The target is beta-hydroxyacyl-ACP dehydratase from Thermoactinomycetaceae.

Target sequence: MRETESFVKERGFLNEILKVLPHRRPFLLVDRICERQSGLWVRGYKNLSWSDWFFDQESEKPAMPFMLAVESIAQLSAFLDEEPRGDLGFLASFKFVYFRHHAFPGDRLDLFFEAVKRKGAFLIGKGEARVGGKTVIEAEQMSIYLSTAN

Starting minibinder: PKLTPEPPSSYNEDEVRRVLGDEGFKRFKRLSPWKQAQVAAMVKMKVIPDDEVLADLGFTKDDFKKLAQ

Structure prediction before any mutation:
Amino acid sequence: MRETESFVKERGFLNEILKVLPHRRPFLLVDRICERQSGLWVRGYKNLSWSDWFFDQESEKPAMPFMLAVESIAQLSAFLDEEPRGDLGFLASFKFVYFRHHAFPGDRLDLFFEAVKRKGAFLIGKGEARVGGKTVIEAEQMSIYLSTAN
Amino acid sequence: PKLTPEPPSSYNEDEVRRVLGDEGFKRFKRLSPWKQAQVAAMVKMKVIPDDEVLADLGFTKDDFKKLAQ
Repeated sequence: MRETESFVKERGFLNEILKVLPHRRPFLLVDRICERQSGLWVRGYKNLSWSDWFFDQESEKPAMPFMLAVESIAQLSAFLDEEPRGDLGFLASFKFVYFRHHAFPGDRLDLFFEAVKRKGAFLIGKGEARVGGKTVIEAEQMSIYLSTAN
Repeated sequence: PKLTPEPPSSYNEDEVRRVLGDEGFKRFKRLSPWKQAQVAAMVKMKVIPDDEVLADLGFTKDDFKKLAQ
């Protein structure tokens, strides 16, 4: 019913997002969960290294593609609950996303997600990725589909 | 061997050209595949870049002003 119809629509929208992301799905883009208030918000980080697959090896100063920073926040959101069931967070949609600064190899990308609403398998909230005191990505609304990994 | 996955090559070029104009589109086509994917994603998803990001991509806010409407 509603959940199935919503999933089909969100899956179709996810397919549109995947058309603009890398050819292959990245591995885990979150290195560590730092703290959380279960059901409300979660913080974590990813260390960015020169060996990460998404950096252009021919560039003198490659920057992390913004859509992977957004994807990192989506993956982080799967850890919102204190005892996650192994779910994966798939970015279904977003709006009012601001790409303010680049993140480079050697940076630690600090991730934050705050839930606003949960409806079925979808989690709606706000996200942020930072390097030091600078915001890389600020997303005022993210819709994330939580799927059991098995 | 190629250690870096290929960026997506499927996007709506008409939409990118509409936002950037003909001259902006020529500059877009000269970008690396990863940078093209980023610009196309910003156009499609109406992501708002700041000046630092735009300068790295070879653009200005004027090039993207239709997106901000």

All structures and binding outcomes described here were predicted by computer, and none was measured in an assay.

The first design, S10N/L57Y, had a positive predicted effect and became the working design. Binder position 10, in a loop, made no lasting target contact as serine or asparagine. In helix 4, Leu57 had also been unengaged, whereas the longer, aromatic Tyr57 reached target His102. That contact may have helped, although the replacements were not separated and binder Trp34 and Glu52 each lost an interaction.

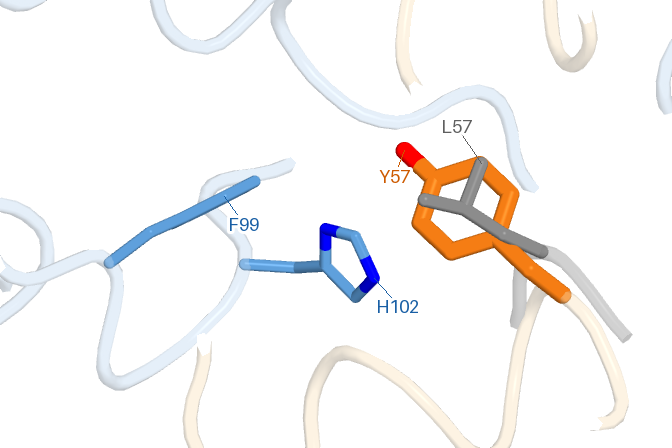
L57Y beside target Phe99 and His102, with the old side chain gray, the new one orange and target residues blue. The close-ups each come from a single predicted structure, whose polar contacts are dashed; the discussion ignores those that don't recur across predictions.

For W34H/Q38W, both in helix 3, the predicted effect was strongly negative. Binder Trp34 had rested against target Phe54 and Asp56, while Gln38 had packed on target Pro65 and Phe66 and hydrogen-bonded to the Phe66 backbone. The variant could not be placed with confidence, so its contacts were uncertain. A smaller ring at 34 or a bulky indole replacing the amide at 38 could have spoiled the fit.

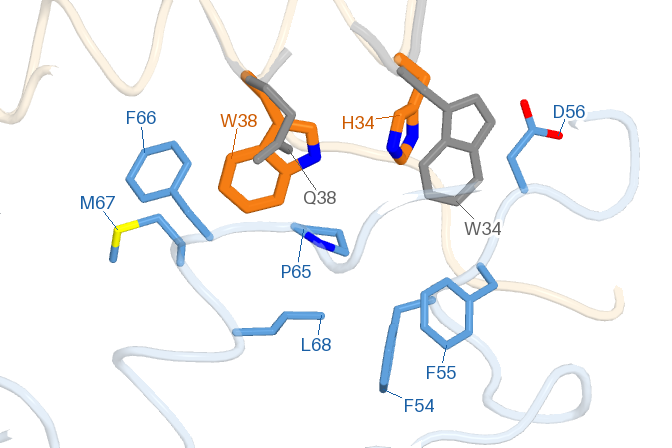
W34H/Q38W overlaid on the earlier pose, near target Phe54, Asp56, Pro65 and Phe66.

L3F/I48M was predicted to be neutral and was not kept. In the binder's N-terminal loop, Phe3 retained leucine's contact with target Trp53 and added Pro22 as the pose shifted. Met48, in the loop after helix 3, packed on target Tyr98 and formed backbone hydrogen bonds with Val97 and Phe99, just as isoleucine had. Such bonds depend on main-chain alignment and can survive a change of side chain.

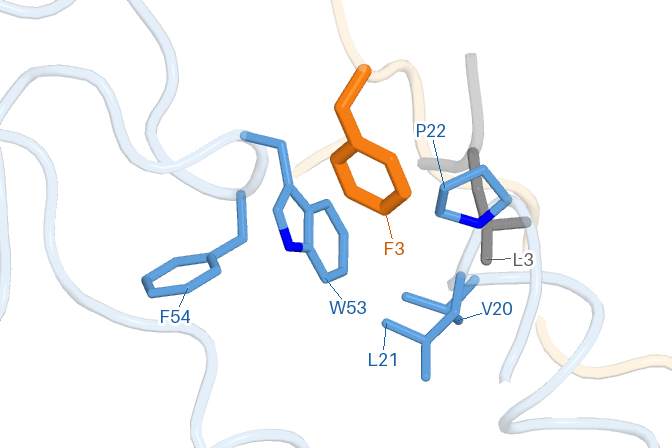
L3F near target Pro22 and Trp53, with the old binder overlaid on the new pose.

P49A gave a positive predicted effect and was carried forward. In that same connecting loop, binder Pro49 had only grazed target Phe99, but alanine packed against it. The pose moved, bringing binder Gln38 onto target Met67 while some contacts elsewhere lapsed. Proline restricts the backbone, so removing it plausibly let the loop settle more comfortably along the target strand.

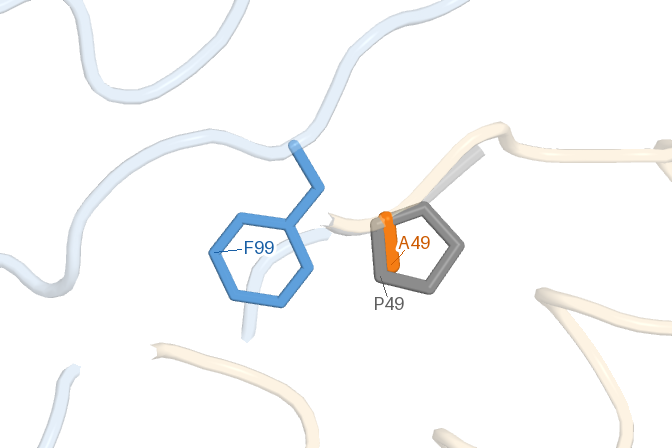
P49A beside target Phe99.

With K2F/V47A, the predicted effect was sharply negative. Binder Lys2, near the N-terminus, had hydrogen-bonded to the backbone of target Asp52 and lain against Trp53 and Gln57; phenylalanine kept none of this. In the connecting loop, Ala47 still touched target Phe66 and Val97, but offered less hydrophobic surface than valine. The pose also shifted, separating binder Val53 from target His102. Either replacement could have been responsible.

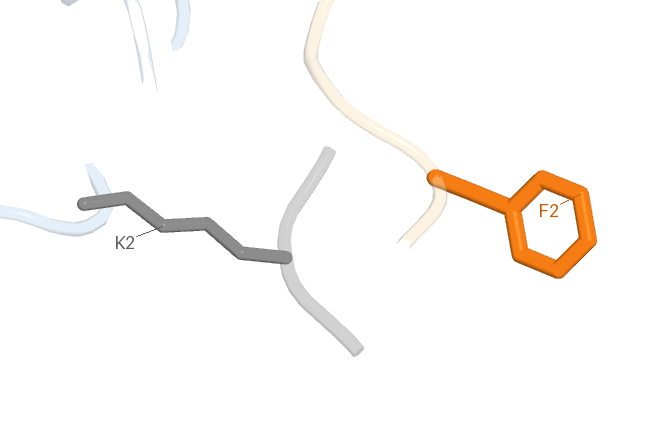
K2F, with the old binder overlaid on the new pose and no target residue near enough to draw.

The predicted effect of D50R was negligible, and the working design kept aspartate. Binder Asp50, in the loop before helix 4, formed a salt bridge with target Arg100. Arginine gave that up but preserved the packing on Arg100 and the backbone bond to target Phe99, and added a hydrogen bond to His101. Either the salt bridge contributed little or the new bond compensated.

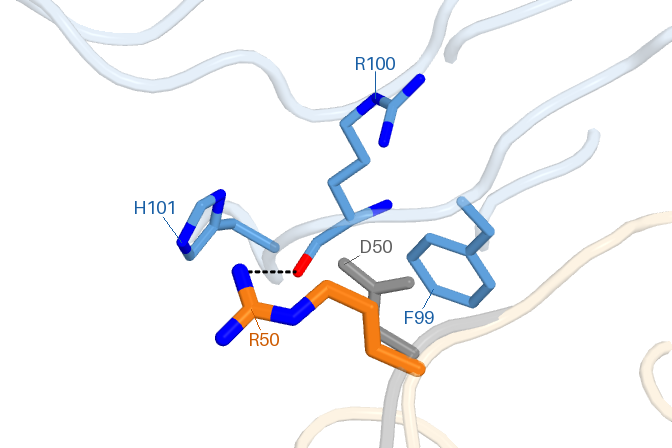
D50R with target Phe99, Arg100 and His101.

I48L/A49P produced a large negative predicted effect. Binder Leu48 retained isoleucine's backbone bonds and its contact with target Tyr98. Proline at 49, however, again scarcely reached target Phe99, and the shifted pose took binder Gln38 off target Met67. This undid the contacts gained with P49A, although leucine, which lacks isoleucine's beta branch, may have added to the cost.

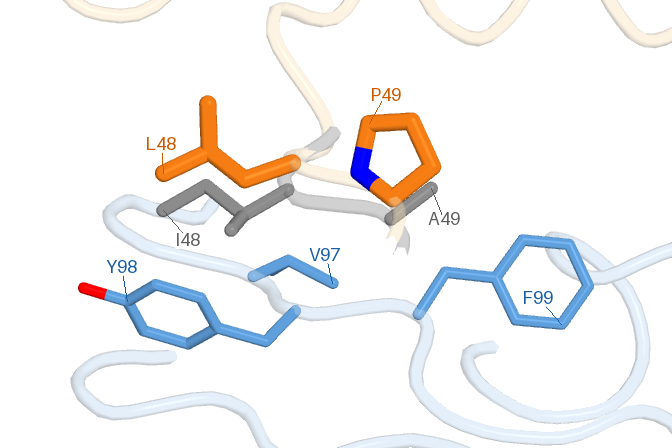
I48L/A49P along target Val97, Tyr98 and Phe99, with the old binder overlaid on the new pose.

L3V/D50A made no appreciable predicted difference and was set aside. Binder position 3 only brushed target Trp53, whether leucine or valine. Ala50 kept the backbone bond to target Phe99 and the packing on Arg100. With no new polar contact replacing the salt bridge, this suggested that the charge pair was dispensable.

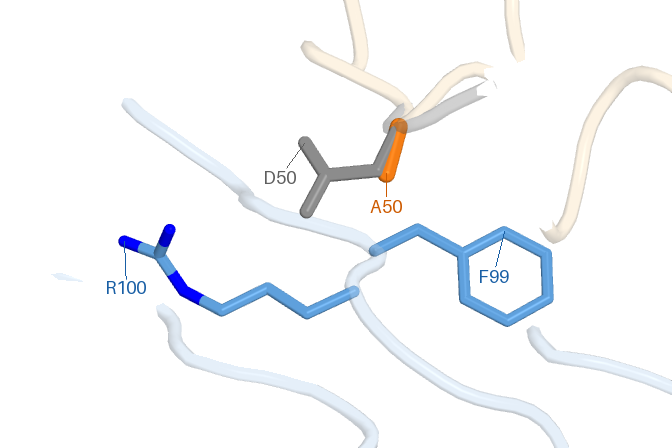
D50A beside target Phe99 and Arg100.

The predicted effect was negative for I48E/A49V. Both binder residues kept their partners, Glu48 lying on target Tyr98 with its backbone bonds intact and Val49 on Phe99, though binder Val53 lost its backbone hydrogen bond to target His102. The contacts did not clearly explain the result. Placing a carboxylate against an aromatic ring, or a branched residue in alanine's space, may have been unfavorable.

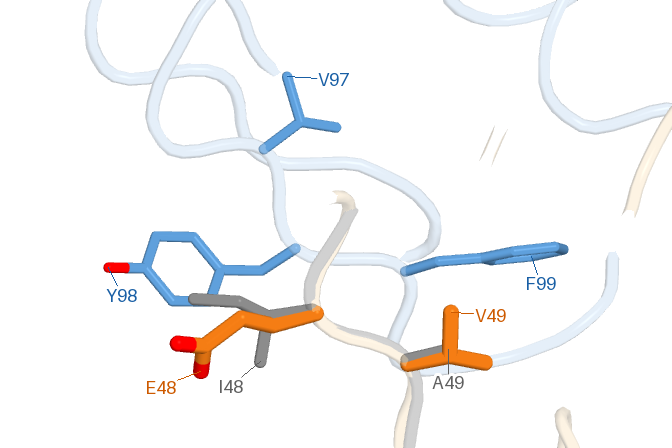
I48E/A49V along target Val97, Tyr98 and Phe99, with the old binder overlaid on the new pose.

L3I/D50N had a neutral predicted effect, leaving the working design unchanged. Binder Ile3 lost leucine's faint contact with target Trp53. Asn50 gave up both the salt bridge and the backbone bond to target Phe99, but still packed on Arg100 and hydrogen-bonded to its backbone. An uncharged polar residue thus appeared acceptable here.

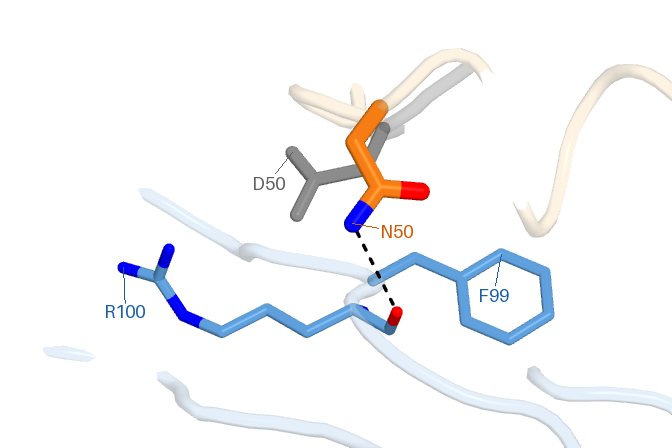
D50N near target Phe99 and Arg100, with the old binder overlaid on the new pose.

D50I/V53I had a negative predicted effect. Binder Ile50 held the backbone bond to target Phe99 and the packing on Arg100, without a salt bridge. In helix 4, Ile53 added target Arg100 to valine's partners, Phe99, His101 and His102, but lost the backbone bond to His102 as the pose shifted. Earlier designs had tolerated losing the salt bridge, so crowding by one or both isoleucines seemed more likely.

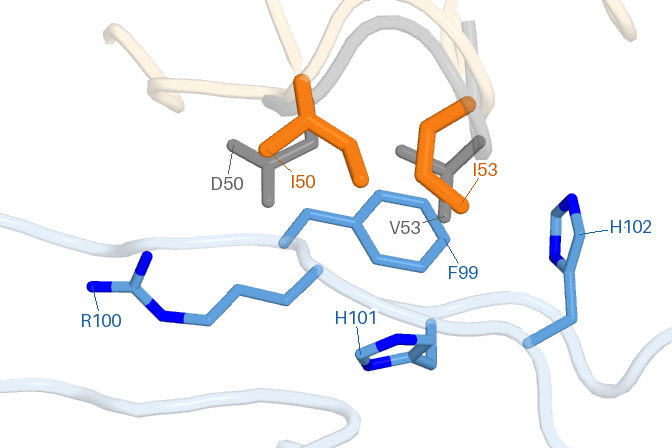
D50I/V53I against target Phe99, Arg100, His101 and His102.

For A49P/D50E, the predicted effect was negative. Binder Glu50 reproduced all of aspartate's interactions, including the salt bridge to target Arg100, while Pro49 largely lost contact with target Phe99. Given the earlier results at position 49, proline was the likelier cause, though glutamate was not examined alone.

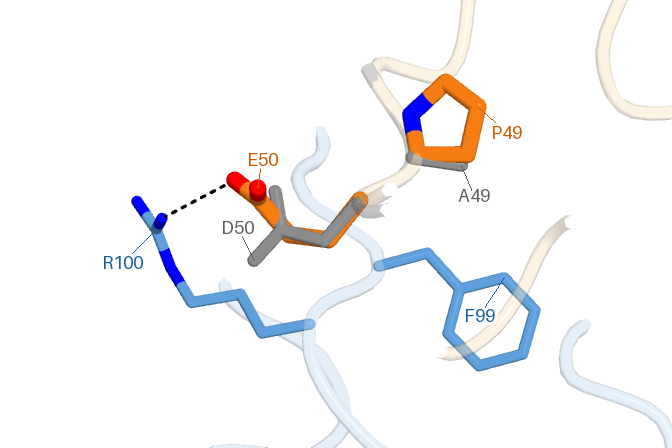
A49P/D50E beside target Phe99 and Arg100.

A41L/Y57F had a positive predicted effect, and both replacements entered the working design. In helix 3, binder Ala41 had touched only target Phe66. Leucine extended across target Ile17, Phe66, Met67 and Phe94, a hydrophobic patch well suited to its branched hydrocarbon. Binder Tyr57 had by now only skimmed target Phe99 and His102, whereas phenylalanine packed on Phe99. Better nonpolar packing at either site, or both, could explain the gain.

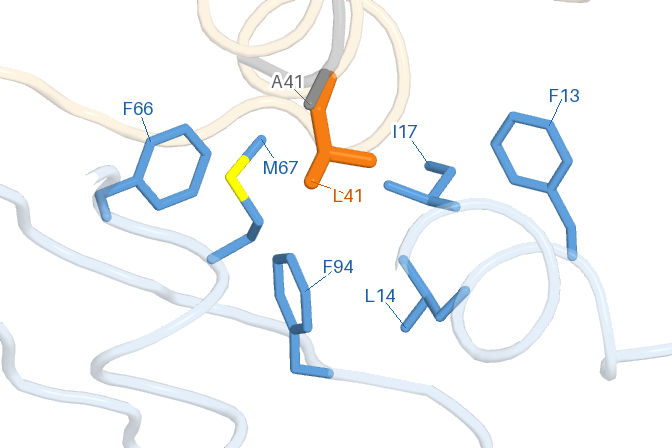
A41L among target Ile17, Phe66, Met67 and Phe94, with the old binder overlaid on the new pose.

A negative predicted effect followed from D56Y/F57Y, both in helix 4. Binder Asp56 had packed on target His102; tyrosine also reached Ala63 and hydrogen-bonded to the backbones of target Lys61 and Ala63. Binder Tyr57 lay on His102 instead of Phe99. The pose shifted, and binder Gln38 lost its packing on target Phe66 and Met67, so local gains may have come at the expense of helix 3.

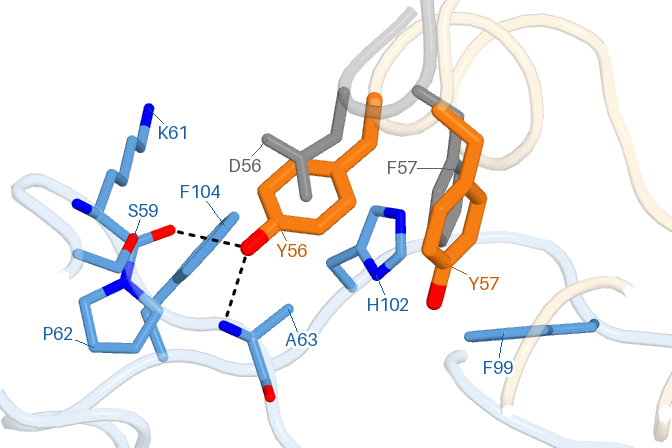
D56Y/F57Y near target Lys61, Ala63, Phe99 and His102.

N12D was neutral in its predicted effect and was not adopted. This binder loop position had no persistent target contact as asparagine or aspartate, so the added charge apparently had nothing on the target to act on.

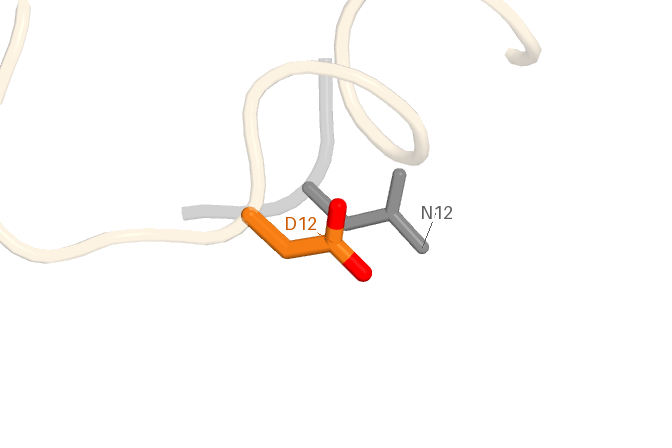
N12D, with no target residue near enough to draw.

D56Y alone had essentially no predicted effect and was not retained. Binder Tyr56 kept aspartate's contact with target His102, packed on Ala63 and hydrogen-bonded to its backbone, but binder Ala49 and Phe57 both left target Phe99, perhaps offsetting those gains. The loss with D56Y/F57Y therefore pointed to Tyr57, or to the two tyrosines together.

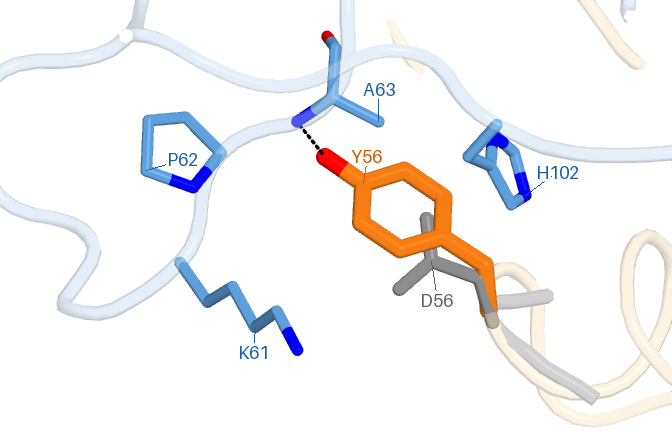
D56Y near target Lys61, Pro62, Ala63 and His102.

The best design overall carried S10N/A41L/P49A/L57F. Its predicted binding was far better than that of the starting minibinder, and its interface was modelled with confidence.

Final sequence: PKLTPEPPSNYNEDEVRRVLGDEGFKRFKRLSPWKQAQVALMVKMKVIADDEVLADFGFTKDDFKKLAQ

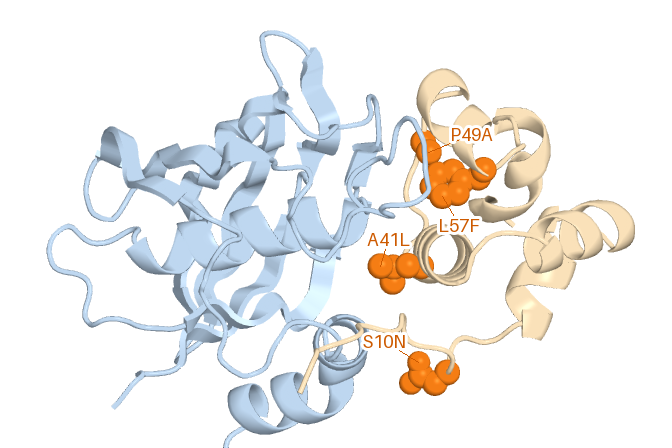
The final complex, with the target pale blue, the binder pale orange and side chains that differ from the start as orange spheres.

Against this target, the predictions favored hydrophobic cover for the patch around Phe66, together with backbone pairing along the strand from Val97 to Phe99. On the binder, the patch was served by Leu41 and Val47, with Gln38 supplying a hydrogen bond and Trp34 an aromatic surface nearby. The strand was best met by a nonpolar isoleucine at 48 and a small alanine at 49, followed by compact Val53 and aromatic Phe57 against target Phe99. Binder position 50 did not appear to need a negative charge, and positions 3, 12 and 56 tolerated the changes tried.

The predictions argued against proline at binder position 49 and, less directly, against tyrosine at 57 alongside Tyr56. They also disfavored W34H/Q38W, K2F/V47A, I48E/A49V and D50I/V53I, although only as pairs, so the share of each replacement remained unknown.